The target is a phage tail assembly chaperone-like domain-containing protein from Sphingomonadales.

Target sequence: MALFFSASICGFFDDGVHSVIPSDAREITRARHAELMDSASAGMLIAANENGDPVALEPPPPDDAELRRRLRAERDRLLAASDFTQLPDSPLTDELRADWAAYRQALRDLPETVTDPAAVEWPVAPA

Starting minibinder sequence: SMLKEAYEEYVEEYGVSILEAVEYFLDIFEENGIPEKEVRAFLLYNDGYNLQSFMRFIDKSLEQ

In silico complex, binder last:
């Protein structure tokens, strides 16, 4: 029984199980298939090259919009994690509460002030 | 195809993983001529599969 890779499907088939193997499929060794699956587990993308053979590629780096989306998501997480500091019955001193409020304001401002979203300098939480 | 669209809608509507969505549809795939054994084998050999590759596999299988 042999393994095949179809460029049109971008997927692997076993001729001992699959009743139809795409006409563009090319035979691949089990060792090469295992190697590619290890690469995929490490975060690589499996794609077809010009010959119709599978290769592992580095995923493209995130663009500016995606980096800014990740920034807002992390900012929102940090705000949620510090919500307790703003409760009226929080045991914080007035000074420490004000420090936390300033930190949270810096977080809110961050998406508007960041020039390079790949190199973000995060505000440091109090205490 | 109609089956492909129903699968995509399920994944999108319920926010489930592709692997979870497949389990829901296995009986439906079988009723439409795609044996469960072949669906599971495709998923096995494509641990890093993306939705597009799986959908192409389904489309190809339904052409028969």

Nothing here rests on binding measurements; every structure and every outcome is a prediction.

What does the substitution F42H do? The binder's Phe42, in helix 3, lies against the target's Ile9, Gly11 and Phe13, and its backbone hydrogen-bonds to target His18. The change is predicted to be deleterious. The mutant has no reliable modelled placement on the target, but a smaller, more polar ring probably suits this nonpolar patch less well.

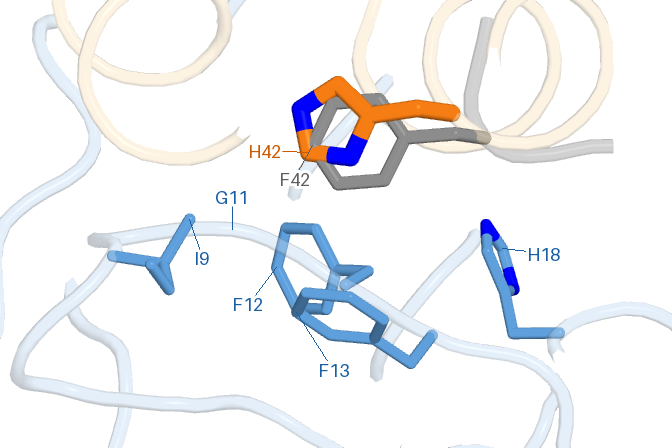
F42H is shown with target Ile9, Gly11, Phe13 and His18, with the old side chain in gray, the new one in orange and target residues in blue. Dashes in these pictures mark polar contacts in a single prediction; a bond that most other predictions lack is treated as absent in the text.

Can an aliphatic side chain replace a ring in F57I? Phe57, in the binder's helix 4, touches the target's Phe13 and His18. The prediction is strongly deleterious, and the bound arrangement becomes uncertain. Isoleucine is hydrophobic too, but being short and branched near the backbone, it may fit poorly against these target rings.

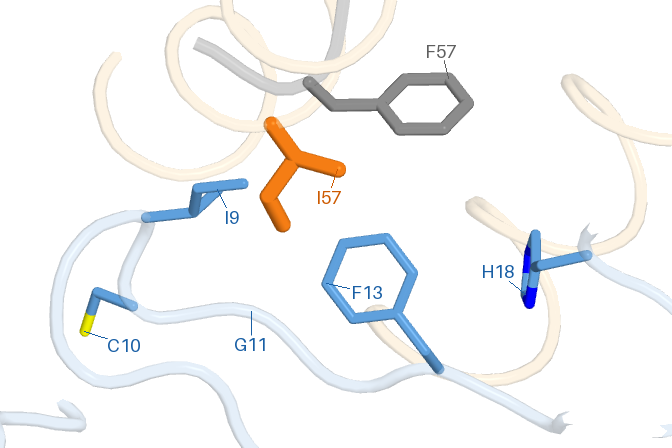
F57I is shown with target Ile9, Phe13 and His18.

How does E38Y fare? Glu38, in the binder's helix 3, rests against target His18 and hydrogen-bonds to it through its own backbone. It also hydrogen-bonds to both the backbone and the side chain of target Ser19. Tyrosine is predicted to be deleterious, and its contacts cannot be assigned with confidence. A bulky phenol probably cannot reproduce the way a carboxylate engages that serine.

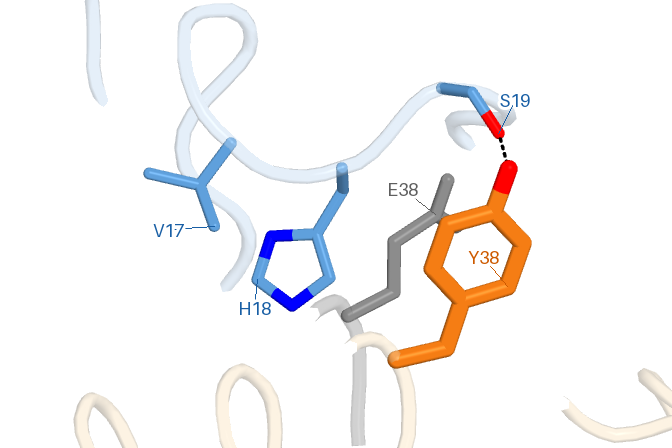
E38Y appears beside target Val17, His18 and Ser19.

What about F42L, which puts leucine where the binder's ring meets target Ile9, Gly11 and Phe13? This mutant is predicted to be strongly deleterious and yields no dependable picture of the complex. Hydrophobicity alone seems insufficient, perhaps because a flat ring can lie over a glycine, which has no side chain, more closely than a forked group can.

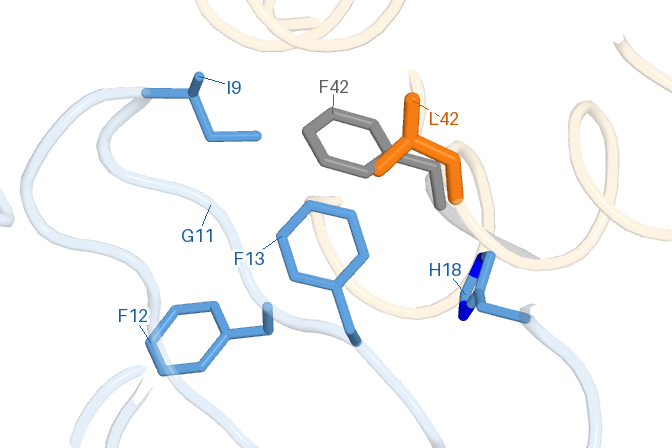
F42L is drawn with target Ile9, Gly11, Phe13 and His18.

And if F42V offers valine to the same target patch of Ile9, Gly11 and Phe13? The predicted effect is again strongly deleterious, with the binder's position left in doubt. Valine is probably too short to cover the patch, and its branched beta carbon is generally less comfortable in a helix.

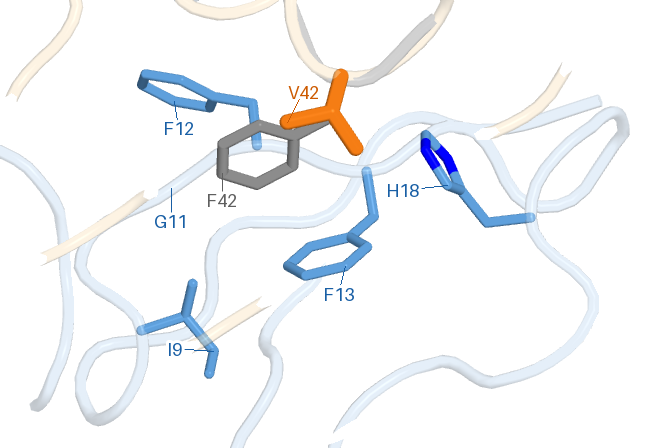
F42V is laid onto the earlier design's pose, with target Ile9, Gly11, Phe13 and His18.

Can E38S supply the hydrogen bonds that the binder's Glu38 makes with target His18 and Ser19? Serine is predicted to be deleterious, and no trustworthy binding geometry emerges. Its hydroxyl can form hydrogen bonds, but it probably sits too near the helix to reach as far as glutamate does.

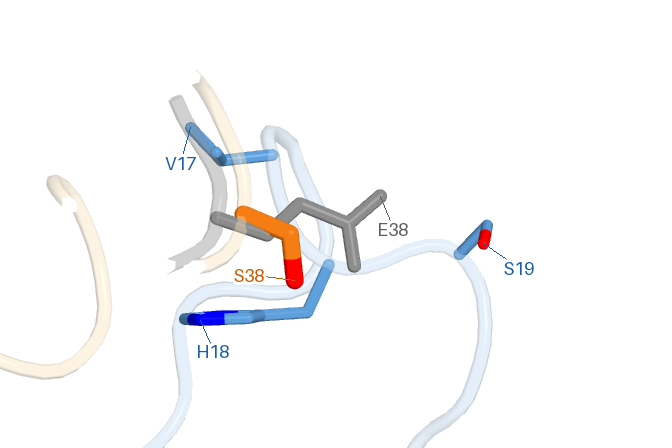
E38S is shown with target Val17, His18 and Ser19.

What happens when E38L makes the binder's contact with target His18 and Ser19 nonpolar? A strongly deleterious effect is predicted. The mutant cannot be placed reliably, so the explanation rests on chemistry: a leucine side chain forms no hydrogen bonds and would likely leave the polar groups of target Ser19 without a partner.

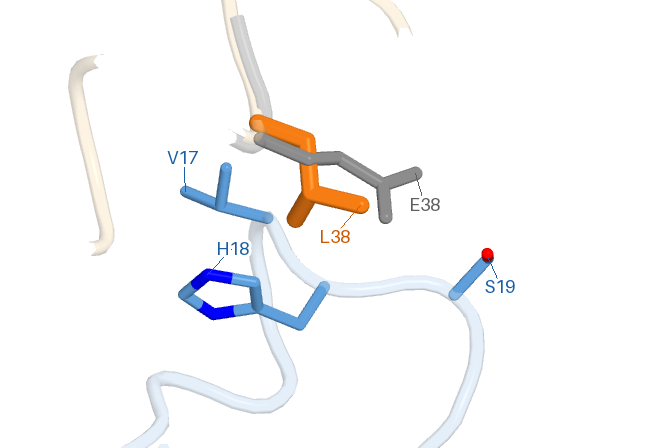
E38L is overlaid on the earlier design's pose, beside target Val17, His18 and Ser19.

Does E38T, which brings both a hydroxyl and a methyl group, suit glutamate's place against target His18 and Ser19? It is predicted to be deleterious, with the new contacts unresolved. Threonine presumably shares serine's lack of reach. The starting sequence remains the best design so far.

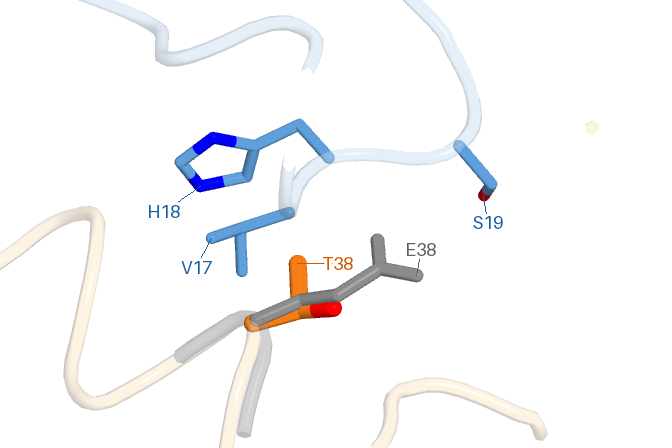
E38T is superimposed on the earlier design's pose, with target Val17, His18 and Ser19.

What follows from Y45L? Tyr45, in the binder's helix 3, contacts target Leu3, Asp14 and His33, hydrogen-bonding to the aspartate through its side chain and to the histidine through its backbone. The substitution is predicted to be beneficial and is carried forward. Leucine gives up the hydrogen bond to target Asp14 but keeps the backbone one, still touches target Leu3 and Asp14, and now meets target Phe12 and Phe13. A better nonpolar fit plausibly outweighs the lost bond.

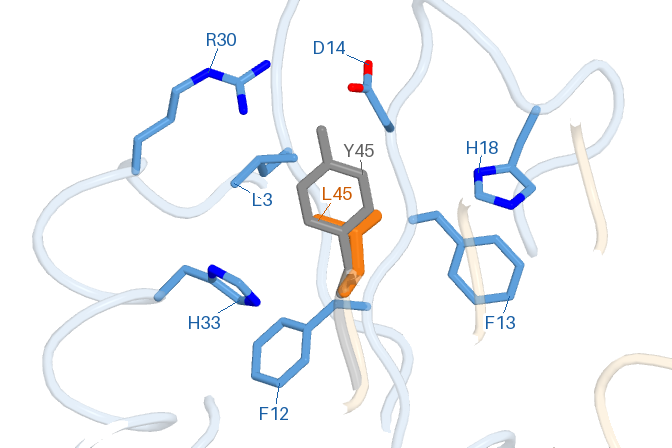
Y45L is shown among target Leu3, Phe12, Phe13, Asp14 and His33.

With Leu45 in the binder, what does the charge reversal E38R do? The binder's Glu38 now touches target Val17 as well as His18 and retains its hydrogen bonds to target His18 and Ser19. Arginine is predicted to be strongly deleterious, leaving no well-defined complex. Its side chain donates hydrogen bonds where glutamate accepts them, a likely mismatch for this site.

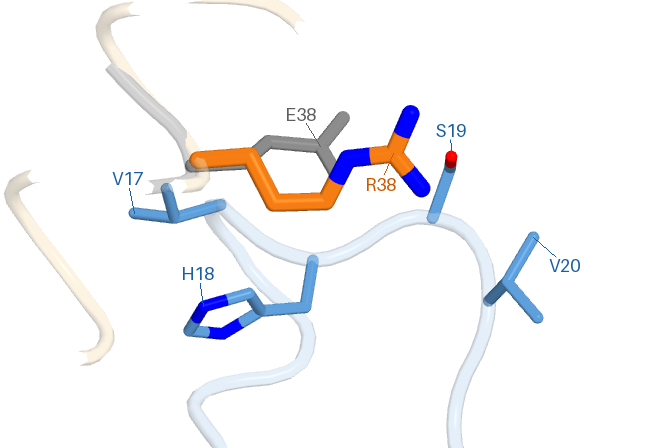
E38R is drawn with target Val17, His18, Ser19 and Val20.

Does the kind of positive side chain matter in K37R? Lys37, in the binder's helix 3, only grazes target Val17. The exchange is predicted to be neutral and is not kept. Arginine makes the same marginal contact, which suggests that neither side chain contributes much here.

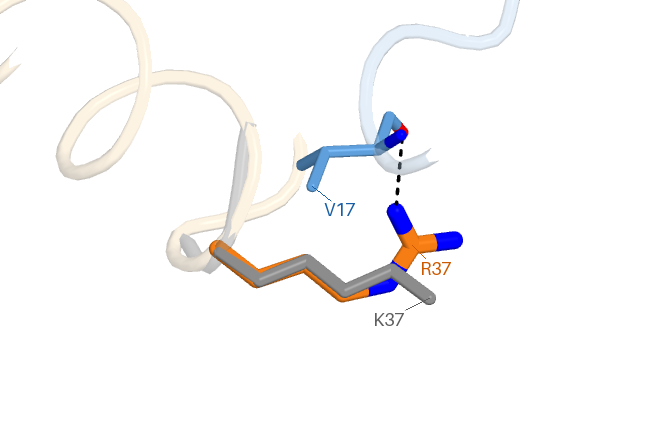
K37R appears with target Val17.

How does F42V behave in the binder that carries Leu45? The binder's Phe42 still covers target Ile9, Gly11 and Phe13. Here too valine is predicted to be strongly deleterious. It loses those contacts and merely brushes target Phe12 and His18, supporting the idea that it cannot fill the ring's space.

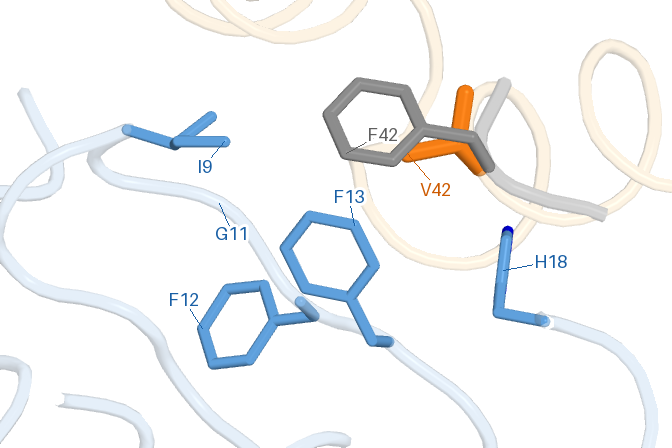
F42V is shown with target Ile9, Gly11, Phe12, Phe13 and His18.

What comes of trading a charge for a ring in K60F? Lys60, in the binder's helix 4, lies against target Ile9 and Pro22. The prediction is beneficial, and this mutant becomes the best design so far. Phenylalanine keeps both contacts and adds target Val20. These neighbours are all nonpolar, so an aromatic ring probably matches them better than a flexible chain with a charged tip.

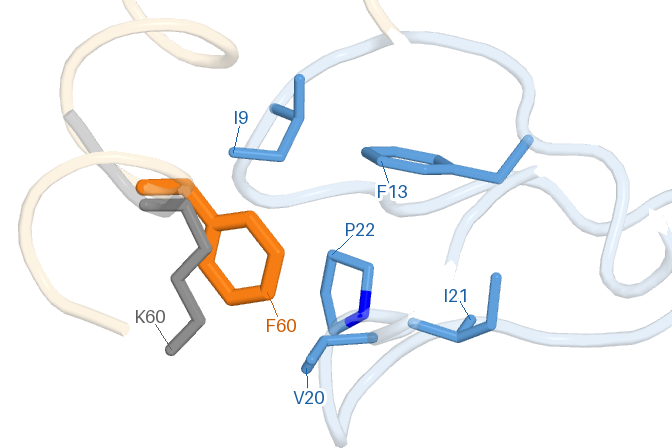
K60F is drawn with target Ile9, Val20, Ile21 and Pro22.

Can F57M put a flexible chain where the binder's Phe57 meets target Phe13 and His18? Methionine is predicted to be neutral, so phenylalanine stays. The new side chain holds on to target Phe13 but loses His18, while the binder's Phe42 gains target Phe12 and its Phe60 gains target Ile21. Long and unbranched, methionine may adapt to this space in a way isoleucine cannot, although the two are tested in different backgrounds.

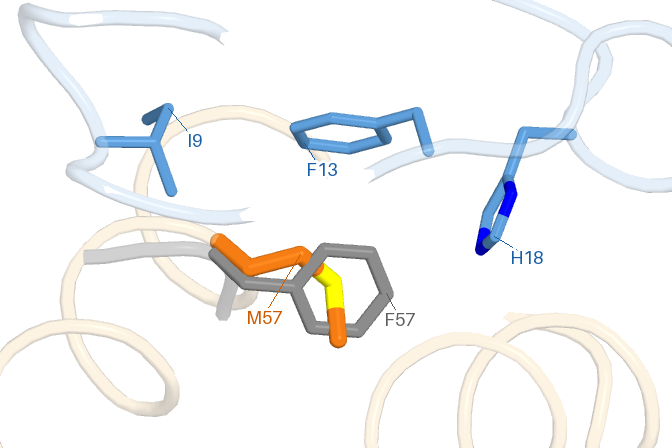
F57M is shown with target Ile9, Phe13 and His18.

What if F57S replaces that same ring, against target Phe13 and His18, with a small polar group? This is predicted to be deleterious. Serine only skims target Ile9 and Phe13. The binder's Phe42 loses target Ile9 and Gly11 while gaining His18, its Ser53 loses a hydrogen bond to the backbone of target Ile9, and its Phe60 picks up target Phe13 and Ile21. Well-shaped nonpolar bulk at position 57 seems to help keep the neighbouring contacts in place.

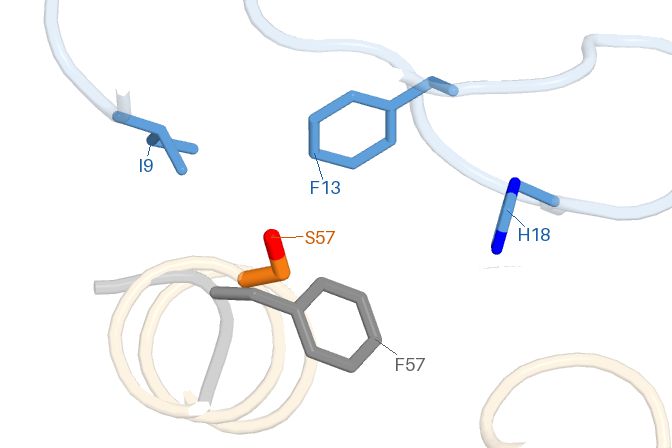
F57S appears beside target Ile9, Phe13 and His18.

What is the effect of Y49R, given that Tyr49 sits in a binder loop and has no consistent contact with the target? It is predicted to be beneficial and joins Y45L+K60F in the best design so far. Arginine has no lasting contact in this mutant either, though the binder's Arg56 gains a hydrogen bond to the backbone of target Ser8. An indirect effect is possible, but the contacts do not settle the cause.

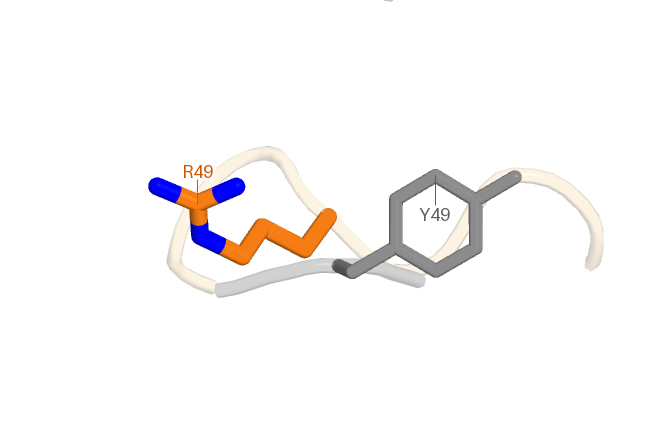
Y49R is shown with no target residue close enough to be drawn.

How does the Y45L+Y49R+K60F binder respond to E38R? Its Glu38 still touches target Val17 and His18 and hydrogen-bonds to target His18 and Ser19. The predicted result is deleterious. Arginine preserves the contacts with target Val17 and His18, including the bond from its own backbone, and the binder's Phe60 gains target Ile21, but the bonds to target Ser19 disappear. Those bonds are therefore the likely reason glutamate is preferred.

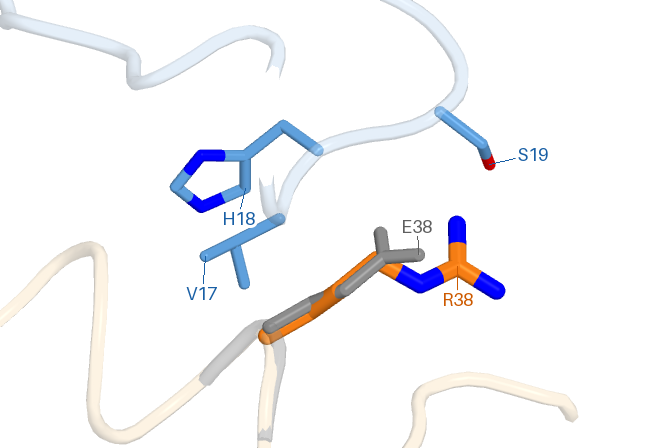
E38R is shown with target Val17, His18 and Ser19.

Does removing a hydroxyl through Y7F make a difference? Tyr7 belongs to the binder's helix 1 and makes no persistent contact with the target. The substitution is predicted to be beneficial and is retained. Phenylalanine likewise stays out of the interface, yet the binder's Asp47 now touches target Ala40 and its Phe60 reaches target Phe13. Packing within the binder may have shifted, though no direct contact explains the gain.

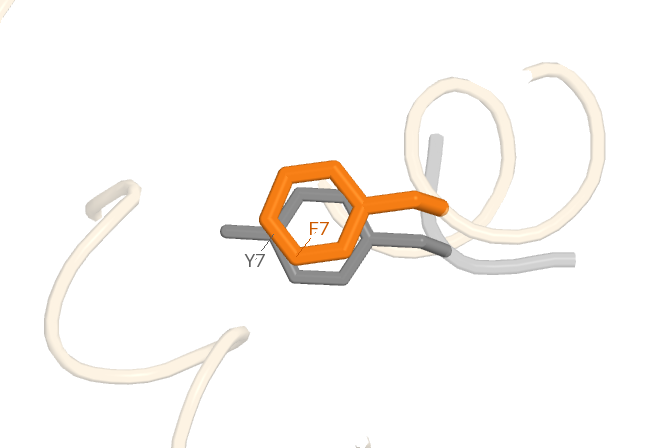
Y7F is shown with no target residue near enough to appear.

What does F60S do, now that the binder's Phe60 sits among target Ile9, Phe13, Val20 and Pro22? Serine is predicted to be deleterious and is not adopted. It keeps only faint contact with target Ile9 and Pro22, probably because it is too small and polar to cover this hydrophobic surface.

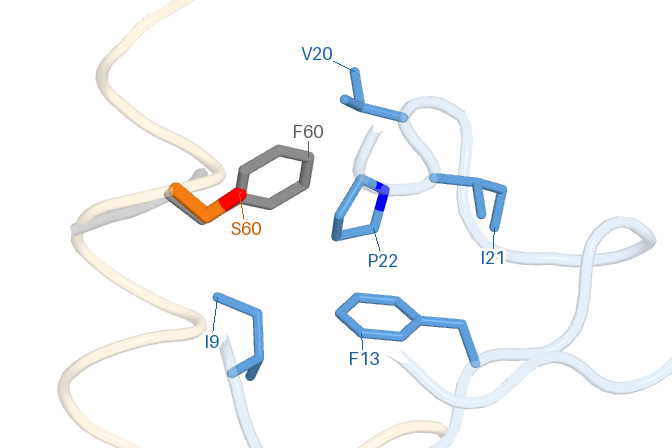
F60S is drawn with target Ile9, Phe13, Val20 and Pro22.

The best design overall is Y7F+Y45L+Y49R+K60F. Together these substitutions are predicted to be strongly beneficial relative to the start, and the interface is modelled with confidence.

Final sequence: SMLKEAFEEYVEEYGVSILEAVEYFLDIFEENGIPEKEVRAFLLLNDGRNLQSFMRFIDFSLEQ

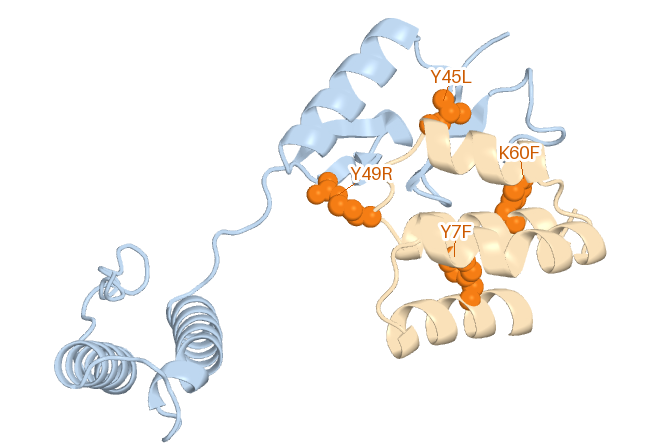
The whole final complex is shown with the target in pale blue, the binder in pale orange and the side chains of Y7F+Y45L+Y49R+K60F as orange spheres.

Against this target, the predictions favor a binder whose helices 3 and 4 cover the nonpolar surface around target Ile9 and Phe13 with side chains of particular shapes. Binder position 42 prefers phenylalanine over target Gly11, ahead of histidine and far ahead of leucine or valine. Position 45 does better with leucine than tyrosine, reaching target Phe12 and Phe13. Position 57 accepts phenylalanine or methionine, but not isoleucine or serine. Position 60 prefers phenylalanine to lysine or serine beside target Ile9, Val20 and Pro22.

Among the polar contacts, the predictions favor glutamate at binder position 38, hydrogen-bonded to target Ser19; tyrosine, serine, threonine, leucine and arginine all do worse. The final model also has hydrogen bonds to the target's backbone, from binder Asn46 to target Phe12, binder Ser53 to target Ile9 and Cys10, and binder Arg49 to target Ala40, although positions 46 and 53 are untested. Arginine at binder position 49 and phenylalanine at 7 are favored for less certain reasons, while lysine and arginine serve about equally at 37. Above all, the predictions argue against giving up the carboxylate at 38, replacing the phenyl ring at 42, or putting short side chains at 57 and 60.